User: The target is a bacterial intradiol ring-cleavage dioxygenase domain-containing protein, and the binder is a nanobody. How does the starting design sit on it?

Target sequence: MLRIATIIGALAVSFGASAQPSCGAPTPRDAEGPFYKAGAPLRASLAEAGTKAERLVLTGRVLARDCEPLPNALLDFWQADERGEYDNAGFRYRGQLRADAEGRYRVETVMPGLYPGRPRHIHVKVQGAAGGRVLTTQIYFGDSAAPARLVAKTGRGKGALQAAFDFVLQ

Starting nanobody: EVQLQASGGGLVQPGGSLRLSCAASGITISTADMSWYRQAPGKQREVVATIPYLGKTYYQDSVEGRFTISRDMAKNTVYLQMNSLKPEDTAVYFCNAFVVGPRGVEYWGQGTQVTVSS

Predicted complex (target, then binder):
């Protein structure tokens, strides 16, 4: 009796929400900042060969709102180097890559240094399909000032820092 | 309330010049990375030039040597001098302020149209 009388959730909103599986809200947008460069090379390793900087492996999936993986999604990363400096003349610490058949991506890089006044972060543009909407956002690493929904899950393993971050596209 | 008022756009022939202005209020530009962006129809918005509050001025490769970003701290205004204009420079130009801080805050102005056409 209570169950039928109290179908508040069935009223207006719950039909839309309850009828479809969800991976949660879409990943929030964040500022592009002034240092994006188009045309970064296709590569999964952003660090300079022979770098002594602390290595970081960033992994995750690109998903639709219904939790379906988005294969071949394009990810375009850029970050400061280990000293907090951007390469605006070239493409060091910049790269594009494609998610695999299960929507997975893996990037080998370094922990970015501190750009003055900012927490540590990596910039990214993600596009689920050619010609589709582009998500521009940033990934953060547990700094107390960082936006909580954009903080990667971090740990250590295999001689490097590990970071996990999933993208949920609209 | 922060406002970035961009002006100075217009119609110009190839090889011509324009000067864009971005008057800021509600912030002091000396604490911000100030940028000009542009967006052509059907294209992604792209950064054209940046004058960081610390460090060196940056230009997109396609405009370096033709465009100059500058600022006047007393007028709280940023400029983009655009010389040797080409049809591919046709776009809406936007002023952007990234106020550098622990959370970093970005502000956008309304665009000003630049059309380079013979």

Model: The structures and effects described here are all model predictions, untested by experiment. Numbering runs sequentially along each chain, without an antibody scheme.

The nanobody rests against target loops. Its CDR1 residue Asp33 touches target Pro34 and hydrogen-bonds to target Tyr115, while framework Tyr37 bonds to the backbone of target Gly33. In CDR2, Thr50 lies against target Pro34 and bonds to its backbone, Leu54 meets target Pro116, and Tyr58 meets target Asn88. In CDR3, Phe98 contacts target Ala31 and Arg118, Val100 target Gly117, and Glu106 target Ala31. This is the first working design, and any mutant that improves on the working design replaces it.

User: What does V100W/R103M do in CDR3?

Model: Predicted affinity falls. Binder Val100 sits against target Gly117, and binder Arg103 only grazes target Arg118 and Ala145. Tryptophan may be too bulky beside that loop, but the mutant has no reliable pose, and a positive charge is lost too.

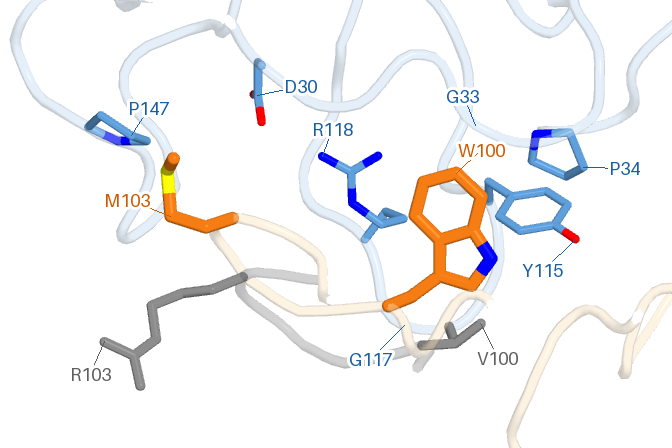
V100W/R103M near target Gly117, Arg118 and Pro147, with old side chains gray, new ones orange and target residues blue. Each close-up shows one of several predicted models, with close polar atoms joined by dashes; the description keeps to bonds found in a majority of the models.

User: And V100I/G101D/R103D?

Model: This is predicted to diminish binding. All three original residues lie near target Gly117 or Arg118. Aspartates might seem suited to a nearby arginine, but no dependable pose shows such a pairing, and replacing glycine may restrict the binder's loop.

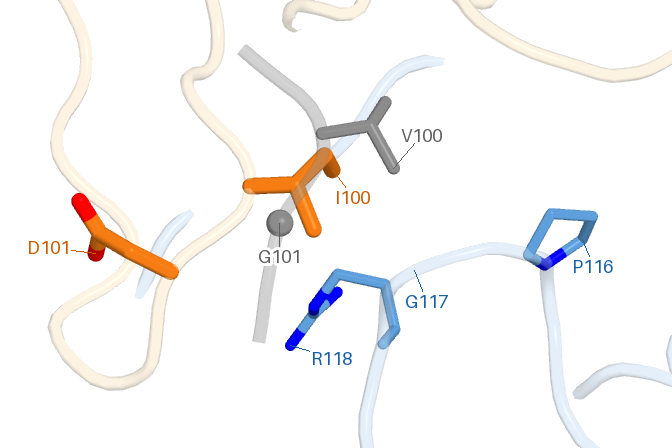
V100I and G101D beside target Pro116, Gly117 and Arg118.

User: What about D33S/T50H/R103P, one mutation in each CDR?

Model: Predicted affinity drops. The mutations replace two hydrogen-bonding side chains, those reaching target Tyr115 and the backbone of target Pro34. Losing these bonds is a plausible cost, although the new contacts are uncertain and proline could also reshape CDR3.

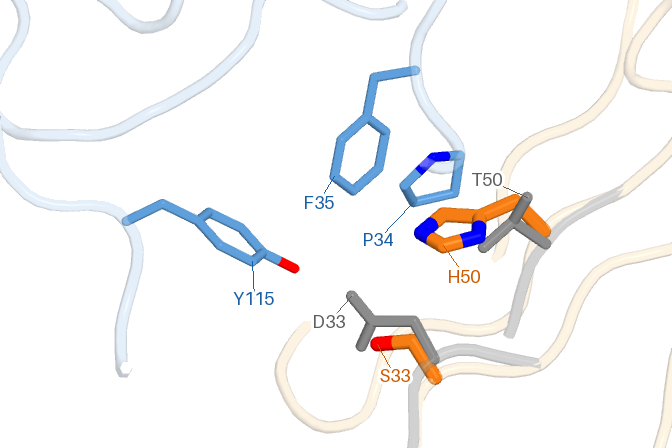
T50H and D33S laid onto the earlier design's pose, with target Pro34, Phe35 and Tyr115.

User: How does P52F fare alone?

Model: It lowers predicted affinity. Pro52 in CDR2 just brushes target Tyr115, and the phenylalanine cannot be placed with confidence. In these surroundings, the larger ring may fit poorly, or the loop may miss proline's rigidity.

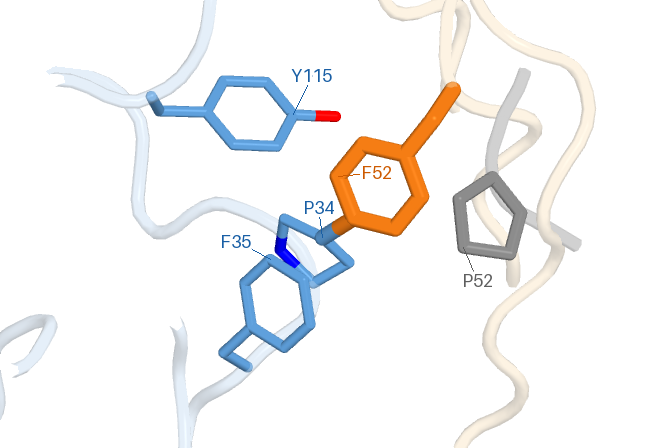
P52F with target Pro34, Phe35 and Tyr115.

User: What happens with Y53L/Y58T/E106H?

Model: Binding is predicted to diminish. Binder Tyr53 hardly reaches target Pro116, but binder Tyr58 and Glu106 rest on target Asn88 and Ala31, respectively. Disturbing those two contacts may matter more, though the mutant's placement is unresolved.

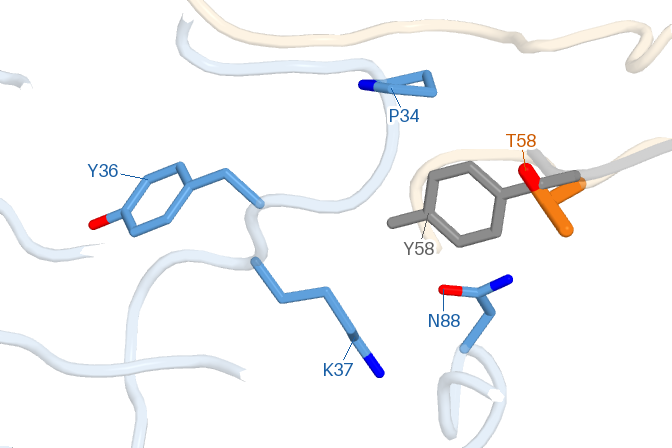
Y58T laid onto the earlier design's pose, near target Pro34, Tyr36, Lys37 and Asn88.

User: And G101D/E106R?

Model: Predicted affinity falls, so the starting sequence remains the working design. Binder Gly101 skims target Gly117 and Arg118, and binder Glu106 contacts target Ala31. Without a trustworthy pose, either the added side chain or the charge reversal could be responsible.

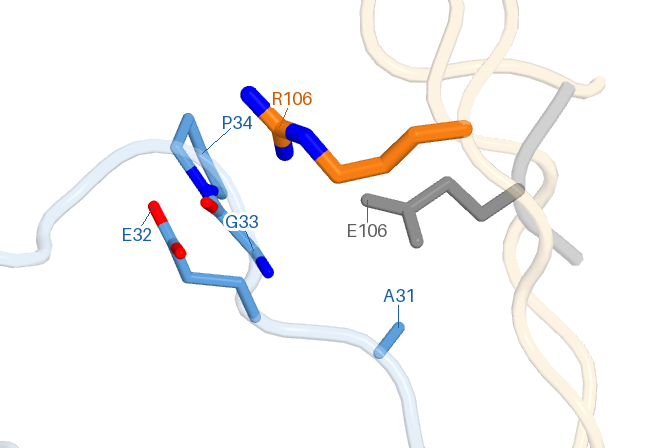
E106R beside target Ala31, Glu32, Gly33 and Pro34.

User: What does Y58R/V100N/G104A do?

Model: Predicted affinity rises, and this becomes the working design. Binder Arg58 keeps the contact with target Asn88 and adds target Phe35. Binder Asn100 reaches target Arg118 as well as Gly117, binder Ala104 makes only glancing contacts, and binder Phe98 gains target Gly33. A small polar amide may suit the exposed target loop better than valine, but no single mutation can take the credit.

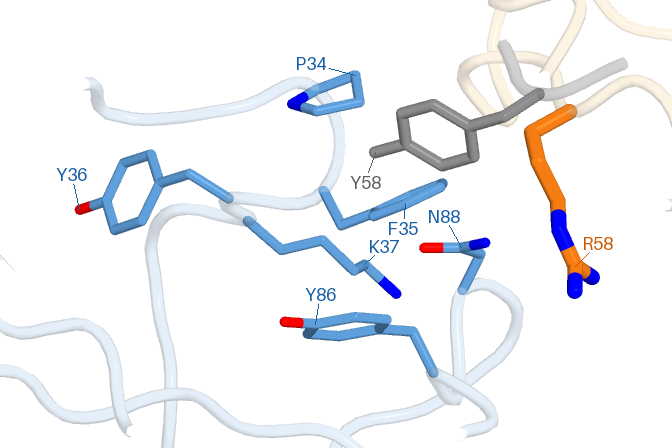
Y58R among target Pro34, Phe35, Tyr36 and Asn88.

User: What about N100G on that background?

Model: Predicted affinity falls sharply. Glycine removes the binder side chain lying against target Gly117 and Arg118, and no convincing pose remains. Lost packing and a floppier CDR3 are both reasonable explanations.

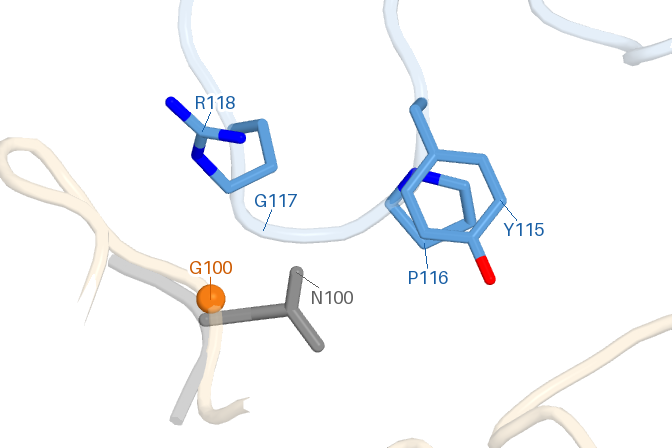
N100G beside target Tyr115, Pro116, Gly117 and Arg118.

User: How does P52I/F98Y/G101F compare?

Model: It is predicted to diminish binding greatly. In the working design, binder Pro52 grazes target Tyr115, binder Phe98 fits against target Ala31, Gly33 and Arg118, and the backbone of binder Gly101 hydrogen-bonds with target Gly117 and Arg118. An extra hydroxyl at 98 or a ring at 101 could crowd this close approach, but the new geometry is unknown.

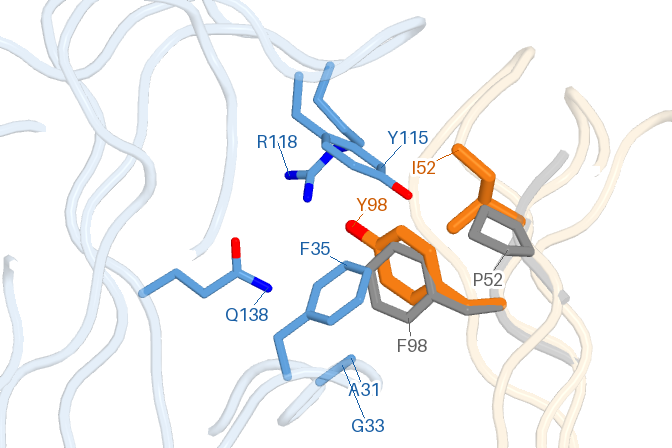
F98Y and P52I laid onto the earlier design's pose, with target Ala31, Gly33, Tyr115 and Arg118.

User: And S35V/Y53G?

Model: The pair is predicted to boost binding and is carried forward. Val35 in CDR1 presses on target Pro34, which serine scarcely reached, plausibly a better match for that nonpolar ring. Binder Gly53 gives up a marginal contact with target Pro116. Elsewhere, binder Arg103 gains a salt bridge to target Asp30, a hydrogen bond to the backbone of target Arg29 and contact with target Pro147, while binder Thr50 loses its packing against Pro34. The benefit could be local or come from this wider shift.

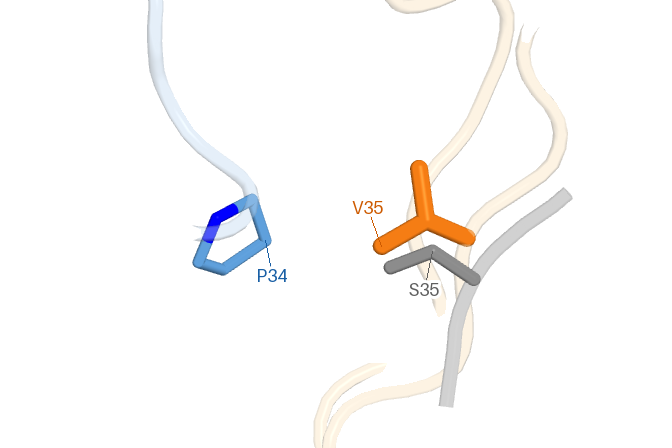
S35V next to target Pro34.

User: What does R58S do by itself?

Model: Predicted affinity rises, and Ser58 joins the working design. At this stage binder Arg58 rests only on target Asn88, and serine keeps that contact, while binder Thr50 settles back against target Pro34. The smaller side chain may let this face of the nanobody sit closer.

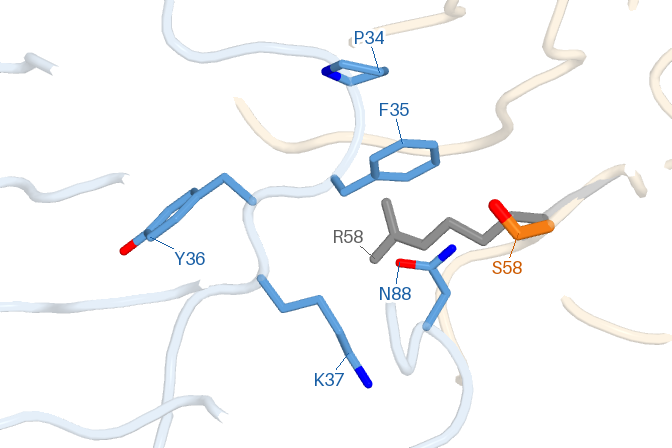
R58S with target Pro34, Phe35, Tyr36 and Asn88.

User: What about L54K/N100V/G101T?

Model: There is a large fall in predicted affinity. Binder Lys54 loses leucine's contact with target Pro116 and only brushes target Tyr115. Binder Val100 still meets target Gly117 and Arg118, but binder Thr101 lacks glycine's backbone hydrogen bonds to them. A branched residue may prevent the backbone shape those bonds need, though the lost nonpolar contact could matter too.

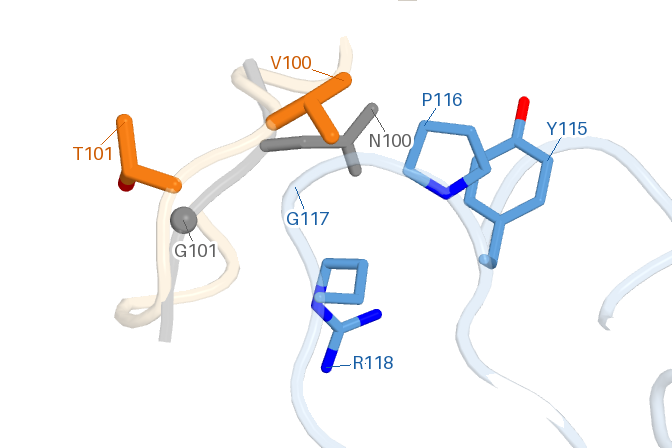
N100V and G101T beside target Tyr115, Pro116, Gly117 and Arg118.

User: How does T50I/N100G/A104Q fare?

Model: Predicted affinity falls steeply. With no hydroxyl, binder Ile50 loses the bond to the backbone of target Pro34 and touches only target Phe35. Binder Gly100 barely reaches target Gly117 and Arg118, while binder Gln104 keeps alanine's contact with Arg118. Binder Asp33 and Pro52 gain target Phe35, and the backbone of binder Leu54 bonds to target Tyr115, but binder Val35 and Phe98 lose target Pro34 and Ala31, respectively. N100G is costly alone, so it probably contributes.

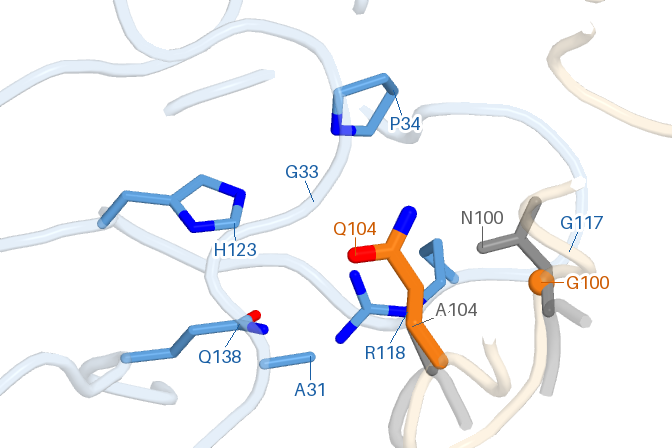
A104Q and N100G near target Ala31, Gly117, Arg118 and Gln138.

User: And D33F/P52F/S58R?

Model: This is predicted to boost binding, and it becomes the working design. Binder Phe33 lies against target Pro34 and Tyr115 without aspartate's hydrogen bond. Binder Phe52 and Arg58 both reach target Phe35, with Arg58 retaining target Asn88. Framework Gln44 gains a hydrogen bond to target Tyr36, framework Val47 meets target Pro34, and binder Asn100 trades contact with target Gly117 for a bond to the backbone of target Pro116. Binder Val35 loses its contact with Pro34, and binder Thr50 its bond there.

P52F alone lowered predicted affinity and R58S raised it, so context seems to matter. The two rings and the arginine may cover the target's nonpolar patch together, or Phe33 may outweigh the others.

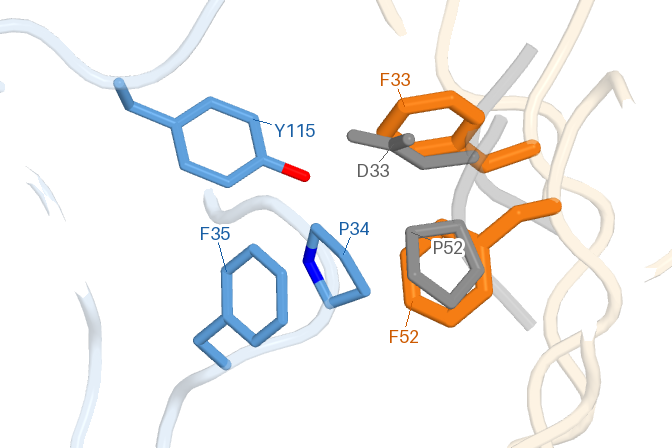
D33F and P52F with target Pro34, Phe35 and Tyr115.

User: What does N100T do?

Model: Predicted affinity goes down. Binder Asn100 bonds to the backbone of target Pro116 and leans on target Arg118, whereas threonine only skims that loop. Its shorter, branched side chain probably cannot put a hydrogen-bond donor where the amide does.

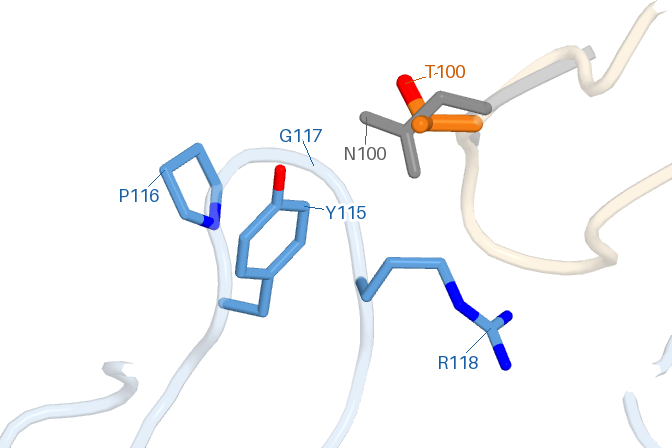
N100T beside target Tyr115, Pro116, Gly117 and Arg118.

User: What about T50V/F98W?

Model: Binding is predicted to diminish markedly, with no credible pose. Binder Thr50 now hardly touches target Pro34, while binder Phe98 nestles against target Ala31, Gly33 and Pro34. Crowding by tryptophan seems the likelier cause, but the two mutations are not separated.

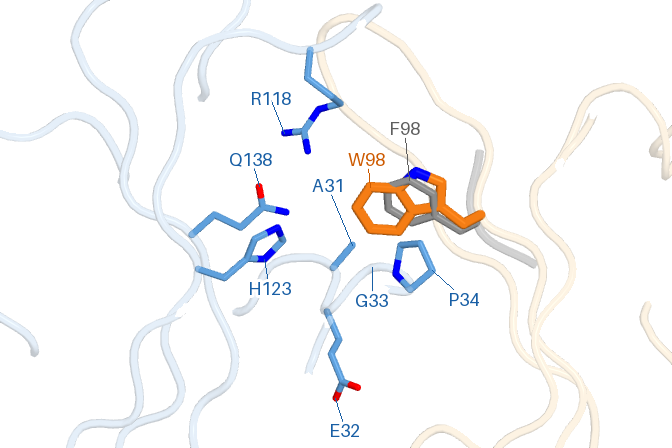
F98W among target Ala31, Gly33, Pro34 and Arg118.

User: How does F52Y/R58S compare?

Model: Predicted affinity is far lower. Binder Phe52 and Arg58 both contact target Phe35, and their replacements cannot be reliably located. Serine was favorable at 58 earlier, so either tyrosine's hydroxyl is poorly tolerated or arginine matters more beside the new rings.

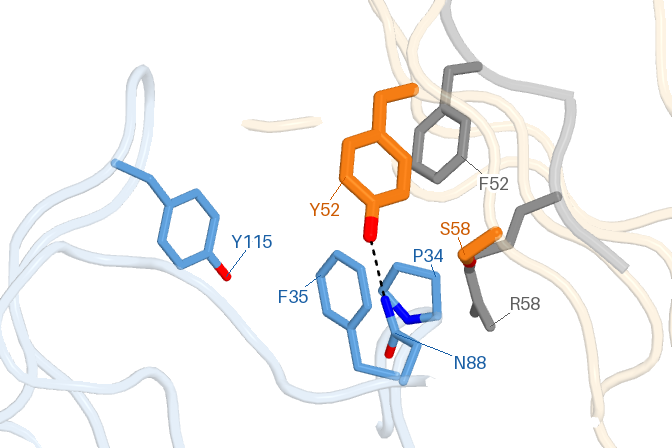
F52Y/R58S with target Pro34, Phe35, Asn88 and Tyr115.

User: And F33I/R58T/G101Q?

Model: Predicted affinity falls a long way. The binder gives up the ring against target Pro34 and Tyr115, the long side chain reaching target Phe35 and Asn88, and the glycine whose backbone bonds to target Arg118. The mutant's pose is too uncertain to say which matters most.

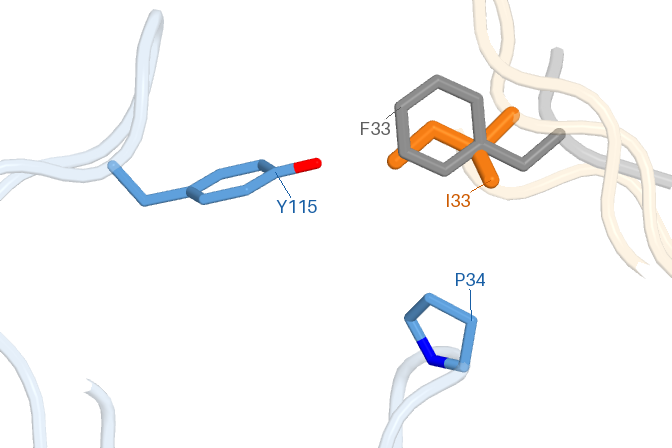
F33I near target Pro34 and Tyr115.

User: Which design is best overall?

Model: It is the working design reached with D33F/P52F/S58R. Relative to the start it carries D33F/S35V/P52F/Y53G/Y58R/V100N/G104A, with far higher predicted affinity and a confidently modelled interface.

Final nanobody: EVQLQASGGGLVQPGGSLRLSCAASGITISTAFMVWYRQAPGKQREVVATIFGLGKTRYQDSVEGRFTISRDMAKNTVYLQMNSLKPEDTAVYFCNAFVNGPRAVEYWGQGTQVTVSS

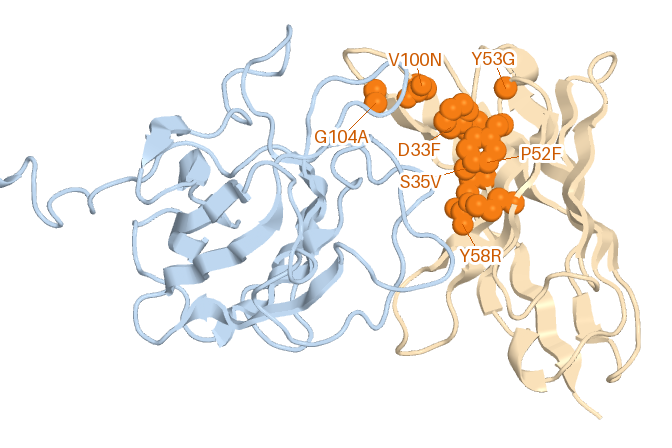
The whole final complex, with the target pale blue, the binder pale orange and side chains that differ from the start as orange spheres.

User: What does this target want from a binder?

Model: The predictions favor aromatic cover over target Pro34, Phe35 and Tyr115, supplied by binder Phe33 and Phe52 together with Arg58. The framework helps, with Val47 on target Pro34 and with Tyr37 and Gln44 bonding to target Gly33 and Tyr36, respectively.

Along target Pro116 to Arg118, they favor a close, polar fit from CDR3. Binder Asn100 has the clearest support, alongside Gly101 for its backbone bond and Ala104 against target Arg118. Binder Phe98 and Glu106 hold the target stretch from Ala31 to Pro34, the ring by packing and the glutamate also by bonds to the backbone, while binder Arg103 rests on target Pro147.

They disfavor glycine or threonine at binder position 100. On evidence from combined mutations only, they also disfavor a side chain at 101, a larger ring at 98, and replacing Thr50, Leu54 or Glu106. Positions 52 and 58 are best chosen together with 33, since their predicted value appears to depend on their neighbors.